# Reading a Nanobody Interface: Mutations Against a VapC-Family Toxin

## The target and its site

The target was a VapC-family toxin from a type II toxin-antitoxin system of the DPANN group; toxins of this family are typically ribonucleases. The binder was a nanobody, a single antibody domain that reaches its target mainly through three loops, CDR1 to CDR3.

Target sequence: MAIKCLDTYVLWEYVTGNEKYKNYFEKDFIIPELTLAEFYGVLLREFNEKTALYWVEQFQSYSESCSLHIFLSAIQFKQKYSKQNISFFDAIGYMFAQEQGIPFVTGDKEFRDLPGVEFVPK

Starting binder sequence: QVKLEESGGGLVQAGGSLRLSCAASGRTDSIDQMGWFRQTPGKERELVAAIMLEEGSTHYADSVKGRFTISRDNAKSTVYLQMNSLKPEDTAVYYCAAKDPGEMRFYWGPGTQVTVSS

Predicted structure:
């Protein structure tokens, strides 16, 4: 039973009630802290600070900080895929997942055909 | 750009019923879920009921389970909330909401007042 690295869209769909994404949260999962920060921003925009902090608190134990080499790898990845305009948040998540040897679960179609990606269409 | 318009609110005695409607217009193909939230003064908006537009699955807050029913009419881009066995604690402004998953965004209606008298 493999742990998976989830992107911000997967967190959003779960929190806003899409049952298709429920299974990703019934087992252990992992996210970079930067993903949690992005999610905080989405919730703050769409709801309020209380709601955003609540979910940060719920997911914090599943989050990990990234070492410098992950940041550097994400920058190299973004440059290699510069035409796709991949966000830094997604690049960090992908490089983090690759280092852990686990799937990166994303709805971003720019990742669909990359190794180690579990694509969940939006 | 999705616009939501609620109707059907009003004053009703405890034990009575009301049916709320919410019509969506604009880019309705961009939304995958609609629902109802309610808010009383001094409290946060709370989810009441939601429906997934494509498959029709529903979710209800525990406080309304068995009393409220959400439904949709796909042809009219409209959702309904049938509220039965109303209680004074159901008194609130009821807001229609629609979720745009691509933008990770909600659209909100202006709200309709429901008042349940003892």
């Amino acid at each position: 039973m493999a742990i998976k690295c989830l992107d911000t869209y997967v967190l959003w769909e779960y929190v806003t009630g899409n049952e298709k994404y429920k299974n990703y949260f019934e087992k252990d999962f992992i996210i970079p802290e930067l993903t949690l920060a992005e999610f905080y921003g989405v919730l703050l925009r769409e709801f309020n600070e209380k709601t955003a902090l609540y979910w940060v608190e719920q997911f914090q134990s599943y989050s990990e900080s990234c070492s410098l080499h992950i940041f550097l790898s994400a920058i190299q990845f973004k440059q290699k895929y510069s035409k796709q305009n991949i966000s830094f948040f997604d690049a960090i998540g992908y490089m983090f997942a690759q280092e852990q040897g686990i799937p990166f679960v994303t709805g971003d179609k720019e990742f669909r055909d990359l190794p180690g990606v579990e694509f969940v269409p939006k | 750009q999705v616009k939501l318009e609620e109707s059907g609110g009003g004053l009703v005695q405890a034990g009575g019923s009301l049916r709320l409607s919410c019509a969506a217009s604009g880019r309705t193909d961009s939304i995958d879920q609609m629902g109802w939230f309610r808010q009383t003064p001094g409290k946060e908006r709370e989810l009441v009921a939601a429906i997934m537009l494509e498959e029709g699955s529903t979710h209800y807050a525990d406080s309304v389970k068995g009393r409220f029913t959400i439904s949709r009419d796909n042809a009219k881009s409209t959702v309904y909330l049938q509220m039965n066995s109303l209680k004074p604690e159901d008194t609130a402004v009821y807001y229609c909401a629609a979720k745009d998953p691509g933008e990770m965004r909600f659209y909100w209606g202006p709200g309709t007042q429901v008042t349940v008298s003892s």

Numbering runs sequentially along each chain and does not follow an antibody scheme.

The site lay mostly on target helices. Tyr9, Trp12, Val42 and Phe47 offered hydrophobic surface, Glu13, Glu19 and Glu46 brought negative charge, and Lys22, Arg45 and Lys50 brought positive charge. Thr16 added a small polar group, and Gly17, Asn18 and Asn48 sat in loops. The starting binder had no modelled placement that could be trusted.

Structures and outcomes alike are computed: a structure prediction model's interface score, not an assay, decides each label. Real binding remains unknown.

## CDR3, from Lys99 to Phe106

The first variant combined D32T in CDR1 with R105Y and F106V in CDR3. Its predicted effect was negative, and the parent sequence stayed as it was. The mutations removed a negative charge, a positive charge and an aromatic ring. Neither model was reliable enough to read contacts from, so the loss cannot be assigned to any one of them.

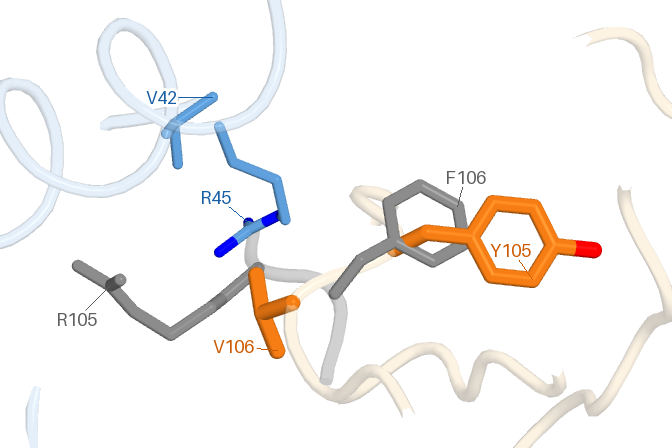
D32T, R105Y and F106V variant, showing R105Y and F106V near target Val42 and Arg45, with the old binder laid onto the new pose; old side chains are gray, new ones orange and target residues blue. Only one of the repeated predictions is pictured each time, with dashes for its possible hydrogen bonds; the text follows the consensus of the predictions, so the two can differ.

The next variant carried K99S, at the start of CDR3. It was inferior by the score and was not kept. Serine is short and uncharged where lysine is long and positive. Without a dependable pose, the contacts could not show whether length or charge mattered.

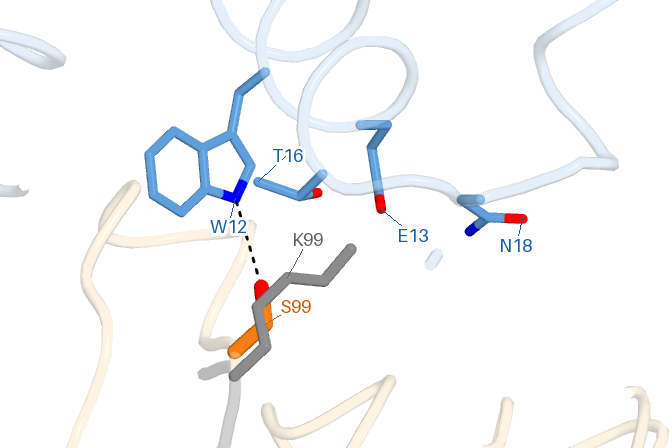
K99S, with target residues Trp12, Glu13, Thr16 and Asn18.

K99Y placed an aromatic ring at the same position of the unchanged parent sequence. Predicted binding was reduced, and the mutation was dropped. Tyrosine has bulk but no positive charge; again, the uncertain models left the reason open.

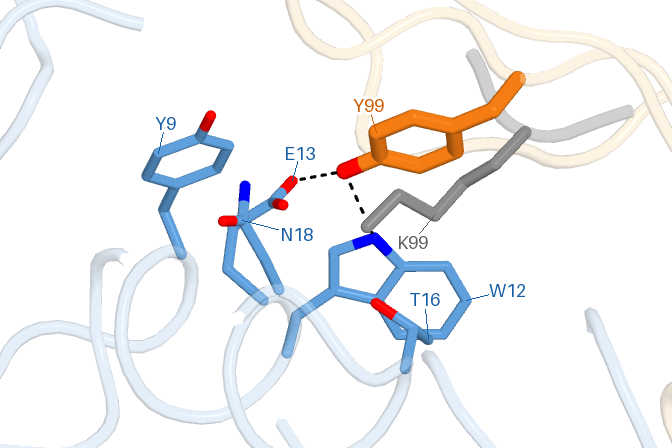
K99Y, with target residues Tyr9, Trp12, Glu13, Thr16 and Asn18.

Another variant joined K99L, M104H and R105S. It was expected to be a weaker binder than the parent sequence, which was retained. Two positive charges were lost and a hydrophobic methionine became a more polar histidine. With no settled pose before or after, the three effects could not be separated.

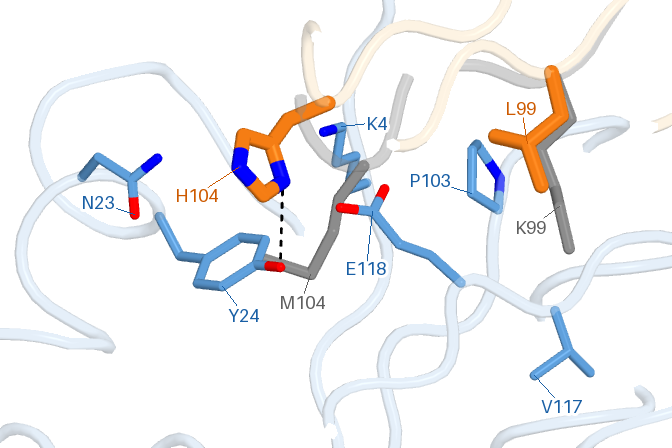
K99L and M104H from the K99L, M104H, R105S variant, with target residues Lys4, Asn23, Tyr24, Pro103, Val117 and Glu118 and the old binder laid onto the new pose.

F106Y, near the end of CDR3, was expected to enhance affinity, and it became part of the parent sequence. A trustworthy pose now appeared: Tyr106 lay against target Trp12, Thr16 and Phe47, while its backbone hydrogen-bonded to Glu46. An aromatic side chain suits such a surface, but phenylalanine is aromatic too, so the contacts do not explain the gain over Phe106.

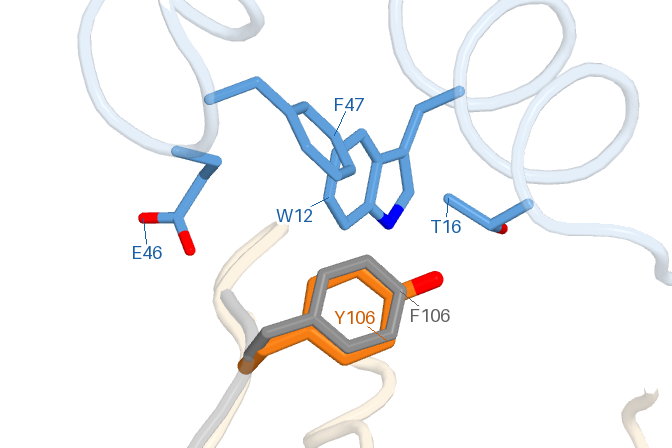
F106Y, with target residues Trp12, Thr16, Glu46 and Phe47.

## Around target Trp12, Glu13 and Glu46

With Tyr106 in the parent sequence, the following variant combined E103F, R105Y and Y106I. It was far inferior by the score and was rejected. Before the change, Glu103 only grazed target Arg45, Arg105 formed a salt bridge with Glu46 despite lying close to the like-charged Arg45, and Tyr106 made the contacts just described. None of these could be read reliably afterwards. Losing the positive charge opposite Glu46 may have contributed, but the group does not isolate it.

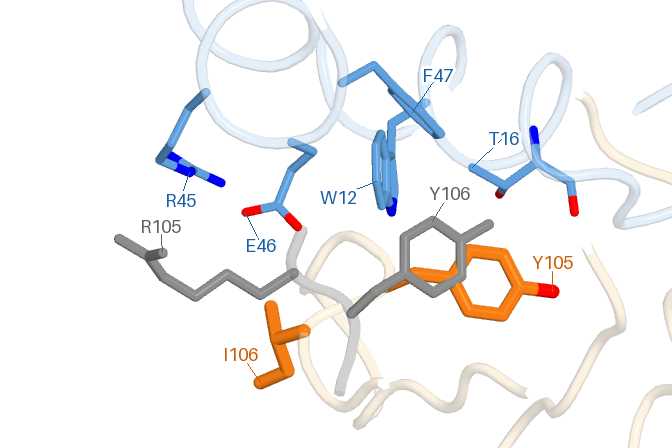
E103F, R105Y and Y106I variant, showing R105Y and Y106I near target Trp12, Thr16, Arg45, Glu46 and Phe47, with the variant laid onto the earlier pose.

K99W was then tried on the same parent sequence. Predicted binding was greatly reduced, and Lys99 remained. That lysine had rested on target Trp12 and Thr16, formed a salt bridge with Glu13 and hydrogen-bonded to Thr16. Tryptophan carries no charge to pair with Glu13, a likely part of the loss, and its own placement was unclear.

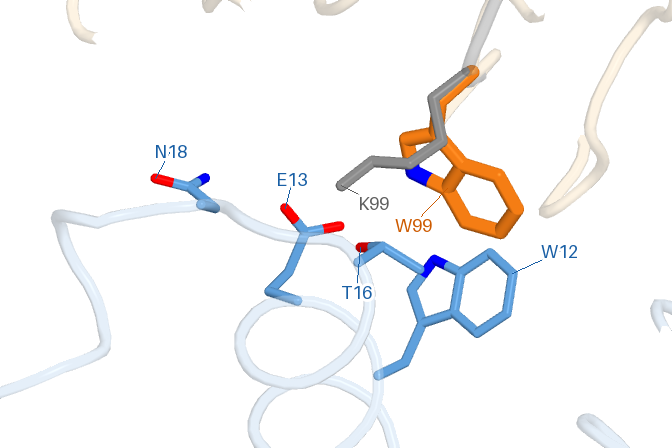
K99W, with target residues Trp12, Glu13, Thr16 and Asn18 and the variant laid onto the earlier pose.

K99Y returned, this time with Tyr106 present. The predicted effect was strongly negative, so Lys99 stayed. Tyrosine can hydrogen-bond, but it cannot replace the lysine's charge beside Glu13, which probably counted against it. The variant gave no dependable contacts.

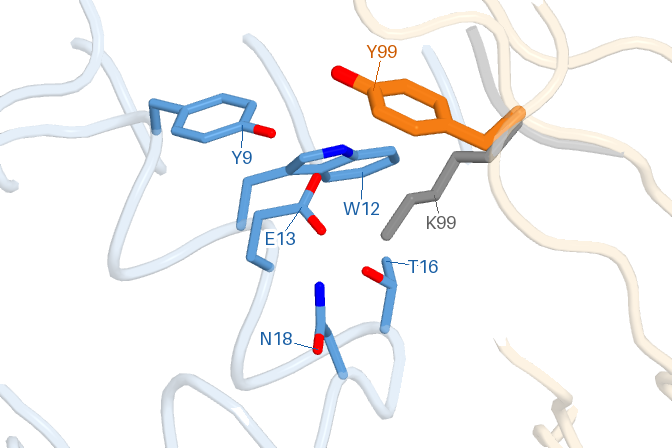
K99Y, with target residues Tyr9, Trp12, Glu13, Thr16 and Asn18 and the variant laid onto the earlier pose.

## The middle of CDR3

E103K reversed a charge in mid-loop. It was superior by the score and joined the parent sequence. Glu103 had made only a glancing contact with target Arg45, and Lys103 made an equally light one with Trp12. Elsewhere, the backbone of binder Gly42 gained a hydrogen bond to Lys50. These small changes do not clearly account for the improvement.

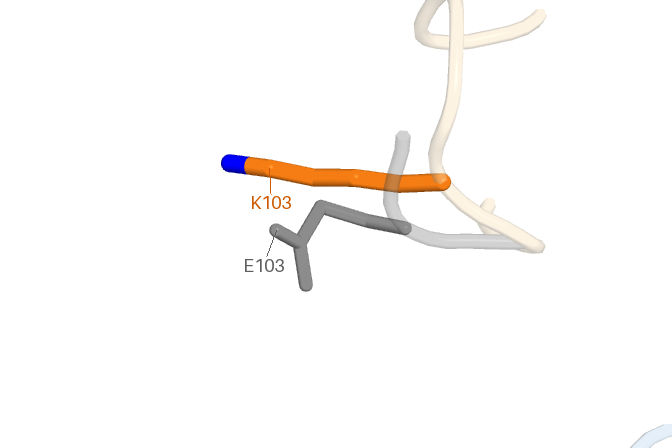
E103K, with no target residue close enough to be drawn.

M104Y was tested alone on this updated parent sequence. It was expected to be a much weaker binder, and Met104 was kept. The methionine had nestled against target Thr8, Tyr9, Trp12 and Val42, with a backbone hydrogen bond to Arg45. Tyrosine is larger and more polar, so it may have fitted that pocket poorly in this setting; its pose was too uncertain to tell.

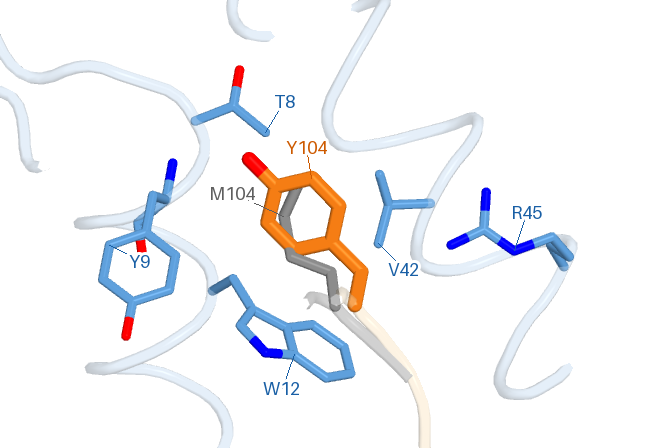
M104Y, with target residues Thr8, Tyr9, Trp12, Val42 and Arg45.

G102P changed a neighboring glycine. Predicted binding fell sharply, and Gly102 was retained. It had touched target Tyr9 and Lys122 only lightly, too little to explain so large a loss. Proline restricts the backbone far more than glycine does, which may have disturbed the loop.

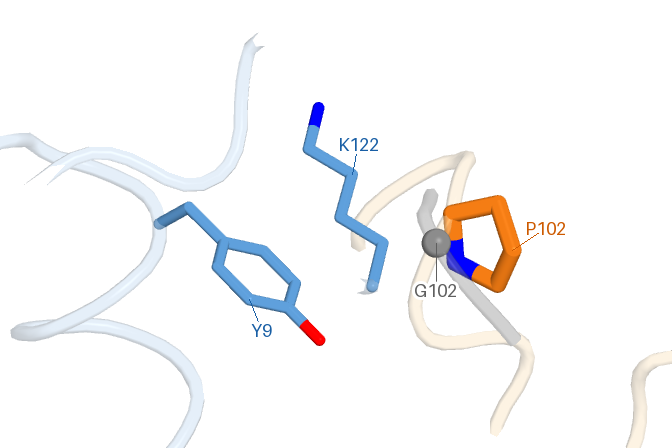
G102P, with target residues Tyr9 and Lys122.

## CDR1 and CDR3 together

K99Q was introduced while the parent sequence carried Lys103 and Tyr106. Its predicted effect was strongly negative, and Lys99 stayed. Glutamine is polar but neutral, so the salt bridge with target Glu13 could not be kept, a plausible cost. No reliable contacts replaced it.

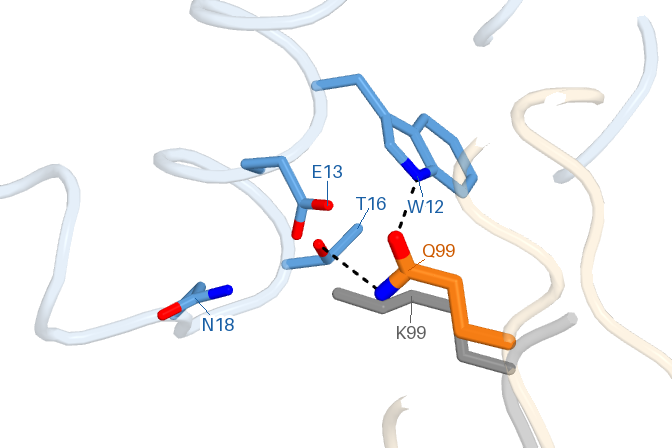
K99Q, with target residues Trp12, Glu13, Thr16 and Asn18.

One variant then combined Q33K in CDR1 with M104Y and Y106L in CDR3. It was expected to be a stronger binder, and all three mutations were carried forward. The side chain at 33 hydrogen-bonded to the backbone of target Thr16 both before and after. Tyr104 covered the same four residues as Met104, kept the backbone bond to Arg45 and added a side-chain hydrogen bond to the backbone of Tyr9. Leu106 still met Trp12 and Phe47 and kept the backbone bond to Glu46, but lost Thr16. The new polar contact of Tyr104 may have helped, yet M104Y had failed alone, so the gain belongs to the group.

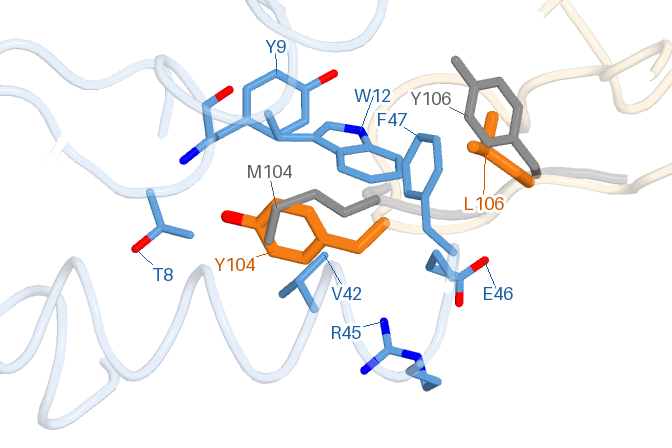
Q33K, M104Y and Y106L variant, showing M104Y and Y106L near target Thr8, Tyr9, Trp12, Val42, Arg45, Glu46 and Phe47.

K99Q was tried again in this new parent sequence. Predicted binding was improved, and Gln99 was kept. Lys99 had leaned on target Trp12 and paired with Glu13; Gln99 instead hydrogen-bonded to Trp12, Glu13 and Thr16. Its neutral, polar side chain could hold the site without a charge, perhaps because Lys33 now supplied one nearby.

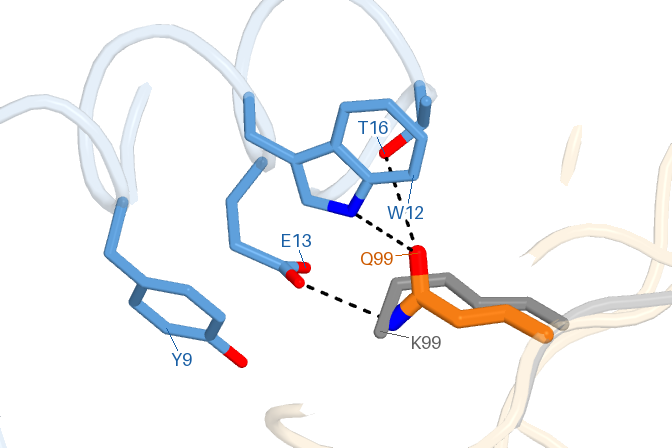
K99Q, with target residues Tyr9, Trp12, Glu13 and Thr16.

## The charged edge and the loop's fine fit

R105K exchanged one positive residue for another. Predicted binding was essentially unchanged, and Arg105 stayed. The arginine's salt bridge with target Glu46 gave way to faint contacts with Trp12 and Glu46, while binder Glu44 settled against Lys50. Retaining the positive charge may explain why so little changed.

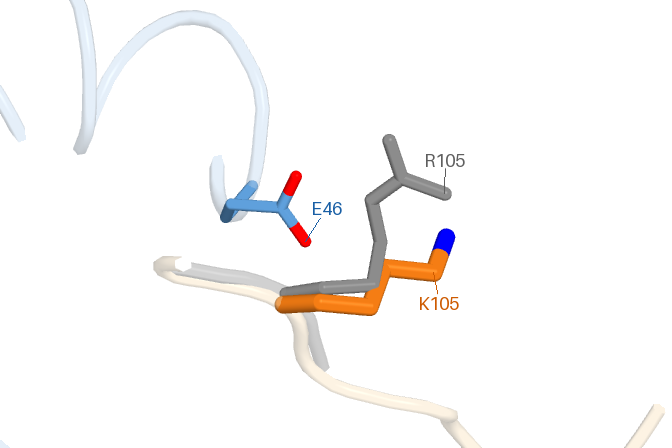
R105K, with target residue Glu46.

G102D put a negative charge where proline had been tried. It was level with the parent sequence by the score and was not adopted. Gly102's slight touch on target Tyr9 disappeared, and Arg105 no longer sat close to Arg45. Losing so weak a contact would be expected to matter little.

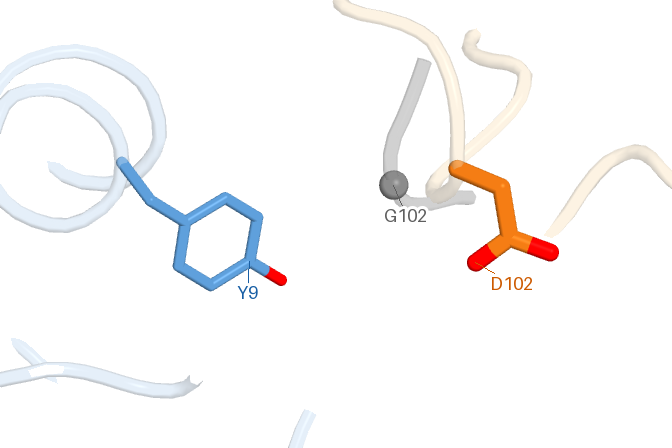
G102D, with target residue Tyr9.

Q99R restored a positive charge at position 99. It was expected to reduce affinity greatly, so Gln99 remained. Its hydrogen bonds to target Trp12, Glu13 and Thr16 could no longer be read with confidence. Arginine is bulkier than glutamine, and that size may have been hard to accommodate.

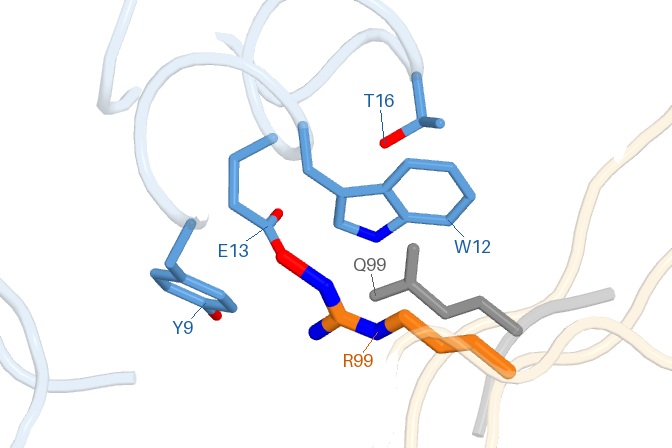
Q99R, with target residues Tyr9, Trp12, Glu13 and Thr16.

L106F brought back the aromatic residue first found at position 106. The variant was far inferior by the score, and Leu106 was kept. Yet Phe106 still met target Trp12 and Phe47, regained Thr16 and kept the backbone bond to Glu46, while Gly102 and Arg105 gained contacts with Tyr9 and Glu46. The listed contacts do not explain this loss.

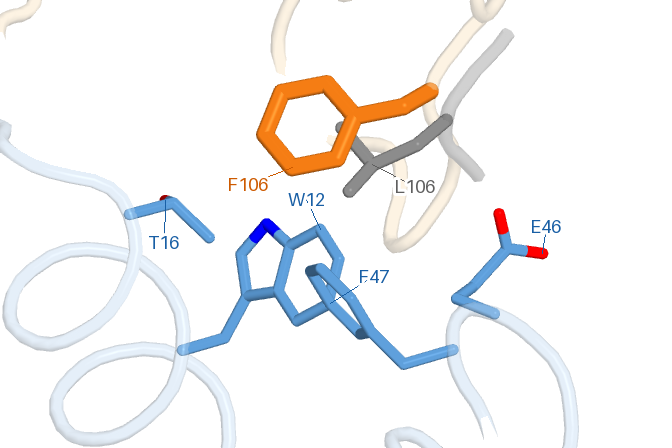
L106F, with target residues Trp12, Thr16, Glu46 and Phe47.

K103G removed the mid-loop side chain. Predicted binding showed no real change, and Lys103 stayed. A faint contact with target Arg45 became a faint one with Trp12, consistent with a side chain that did little at the interface.

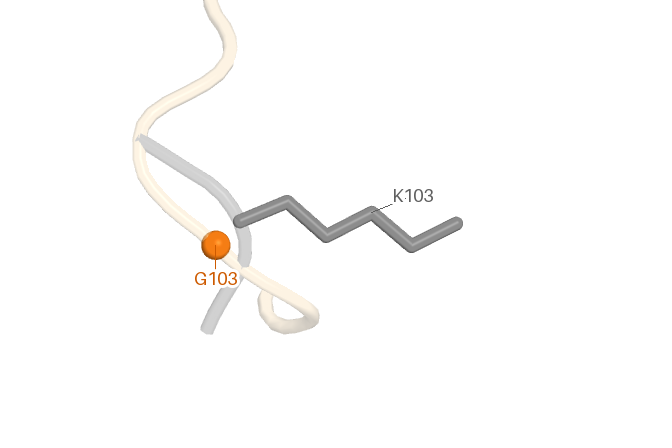
K103G, with no target residue close enough to be drawn.

The best design overall was therefore the parent sequence carrying Q33K, K99Q, E103K, M104Y and F106L relative to the start. It was far superior to the starting binder by the score, with a confident predicted interface.

Final binder sequence: QVKLEESGGGLVQAGGSLRLSCAASGRTDSIDKMGWFRQTPGKERELVAAIMLEEGSTHYADSVKGRFTISRDNAKSTVYLQMNSLKPEDTAVYYCAAQDPGKYRLYWGPGTQVTVSS

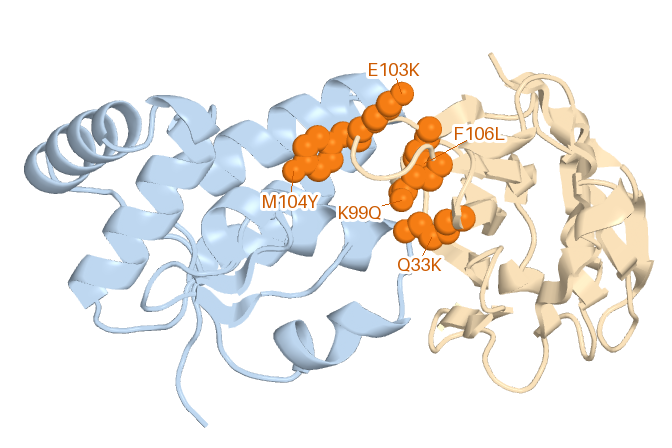
The whole final complex, with the target pale blue, the binder pale orange and the side chains that differ from the start as orange spheres.

## What this target wants from a binder

The predictions favor a CDR3 that covers target Trp12 and its neighbors. Position 106 favors a hydrophobic side chain against Trp12 and Phe47, but the choice is sensitive: tyrosine improved on phenylalanine early, while leucine was far better than phenylalanine later. Position 104 favors broad contact with Thr8, Tyr9, Trp12 and Val42. Tyrosine served there only alongside Lys33 and Leu106.

Near Glu13, the predictions favor a polar residue at 99 matched to its surroundings: lysine in the earlier parent sequences, glutamine once Lys33, Tyr104 and Leu106 were present. Tryptophan, tyrosine and arginine are best avoided there in the settings tested. In the final model, Lys33 both paired with Glu13 and bonded to Thr16, though its own contribution was never isolated.

A positive charge at 105 suits Glu46, and arginine or lysine served equally well. Tyrosine and serine appeared there only in losing groups. At 103, lysine was preferred to glutamate, but glycine matched it, so the positive charge itself seems dispensable. At 102, glycine or aspartate was tolerated, and proline is best avoided.

The framework also contributed in the final model: Phe37, Arg45 and Trp108 of the binder lay against target Phe47, and Leu47 against Thr16. None of these was varied, so keeping them is a cautious choice, not a tested rule. The broader lesson is to retest a mutation when its neighbors change, since both M104Y and K99Q fared differently in a new setting.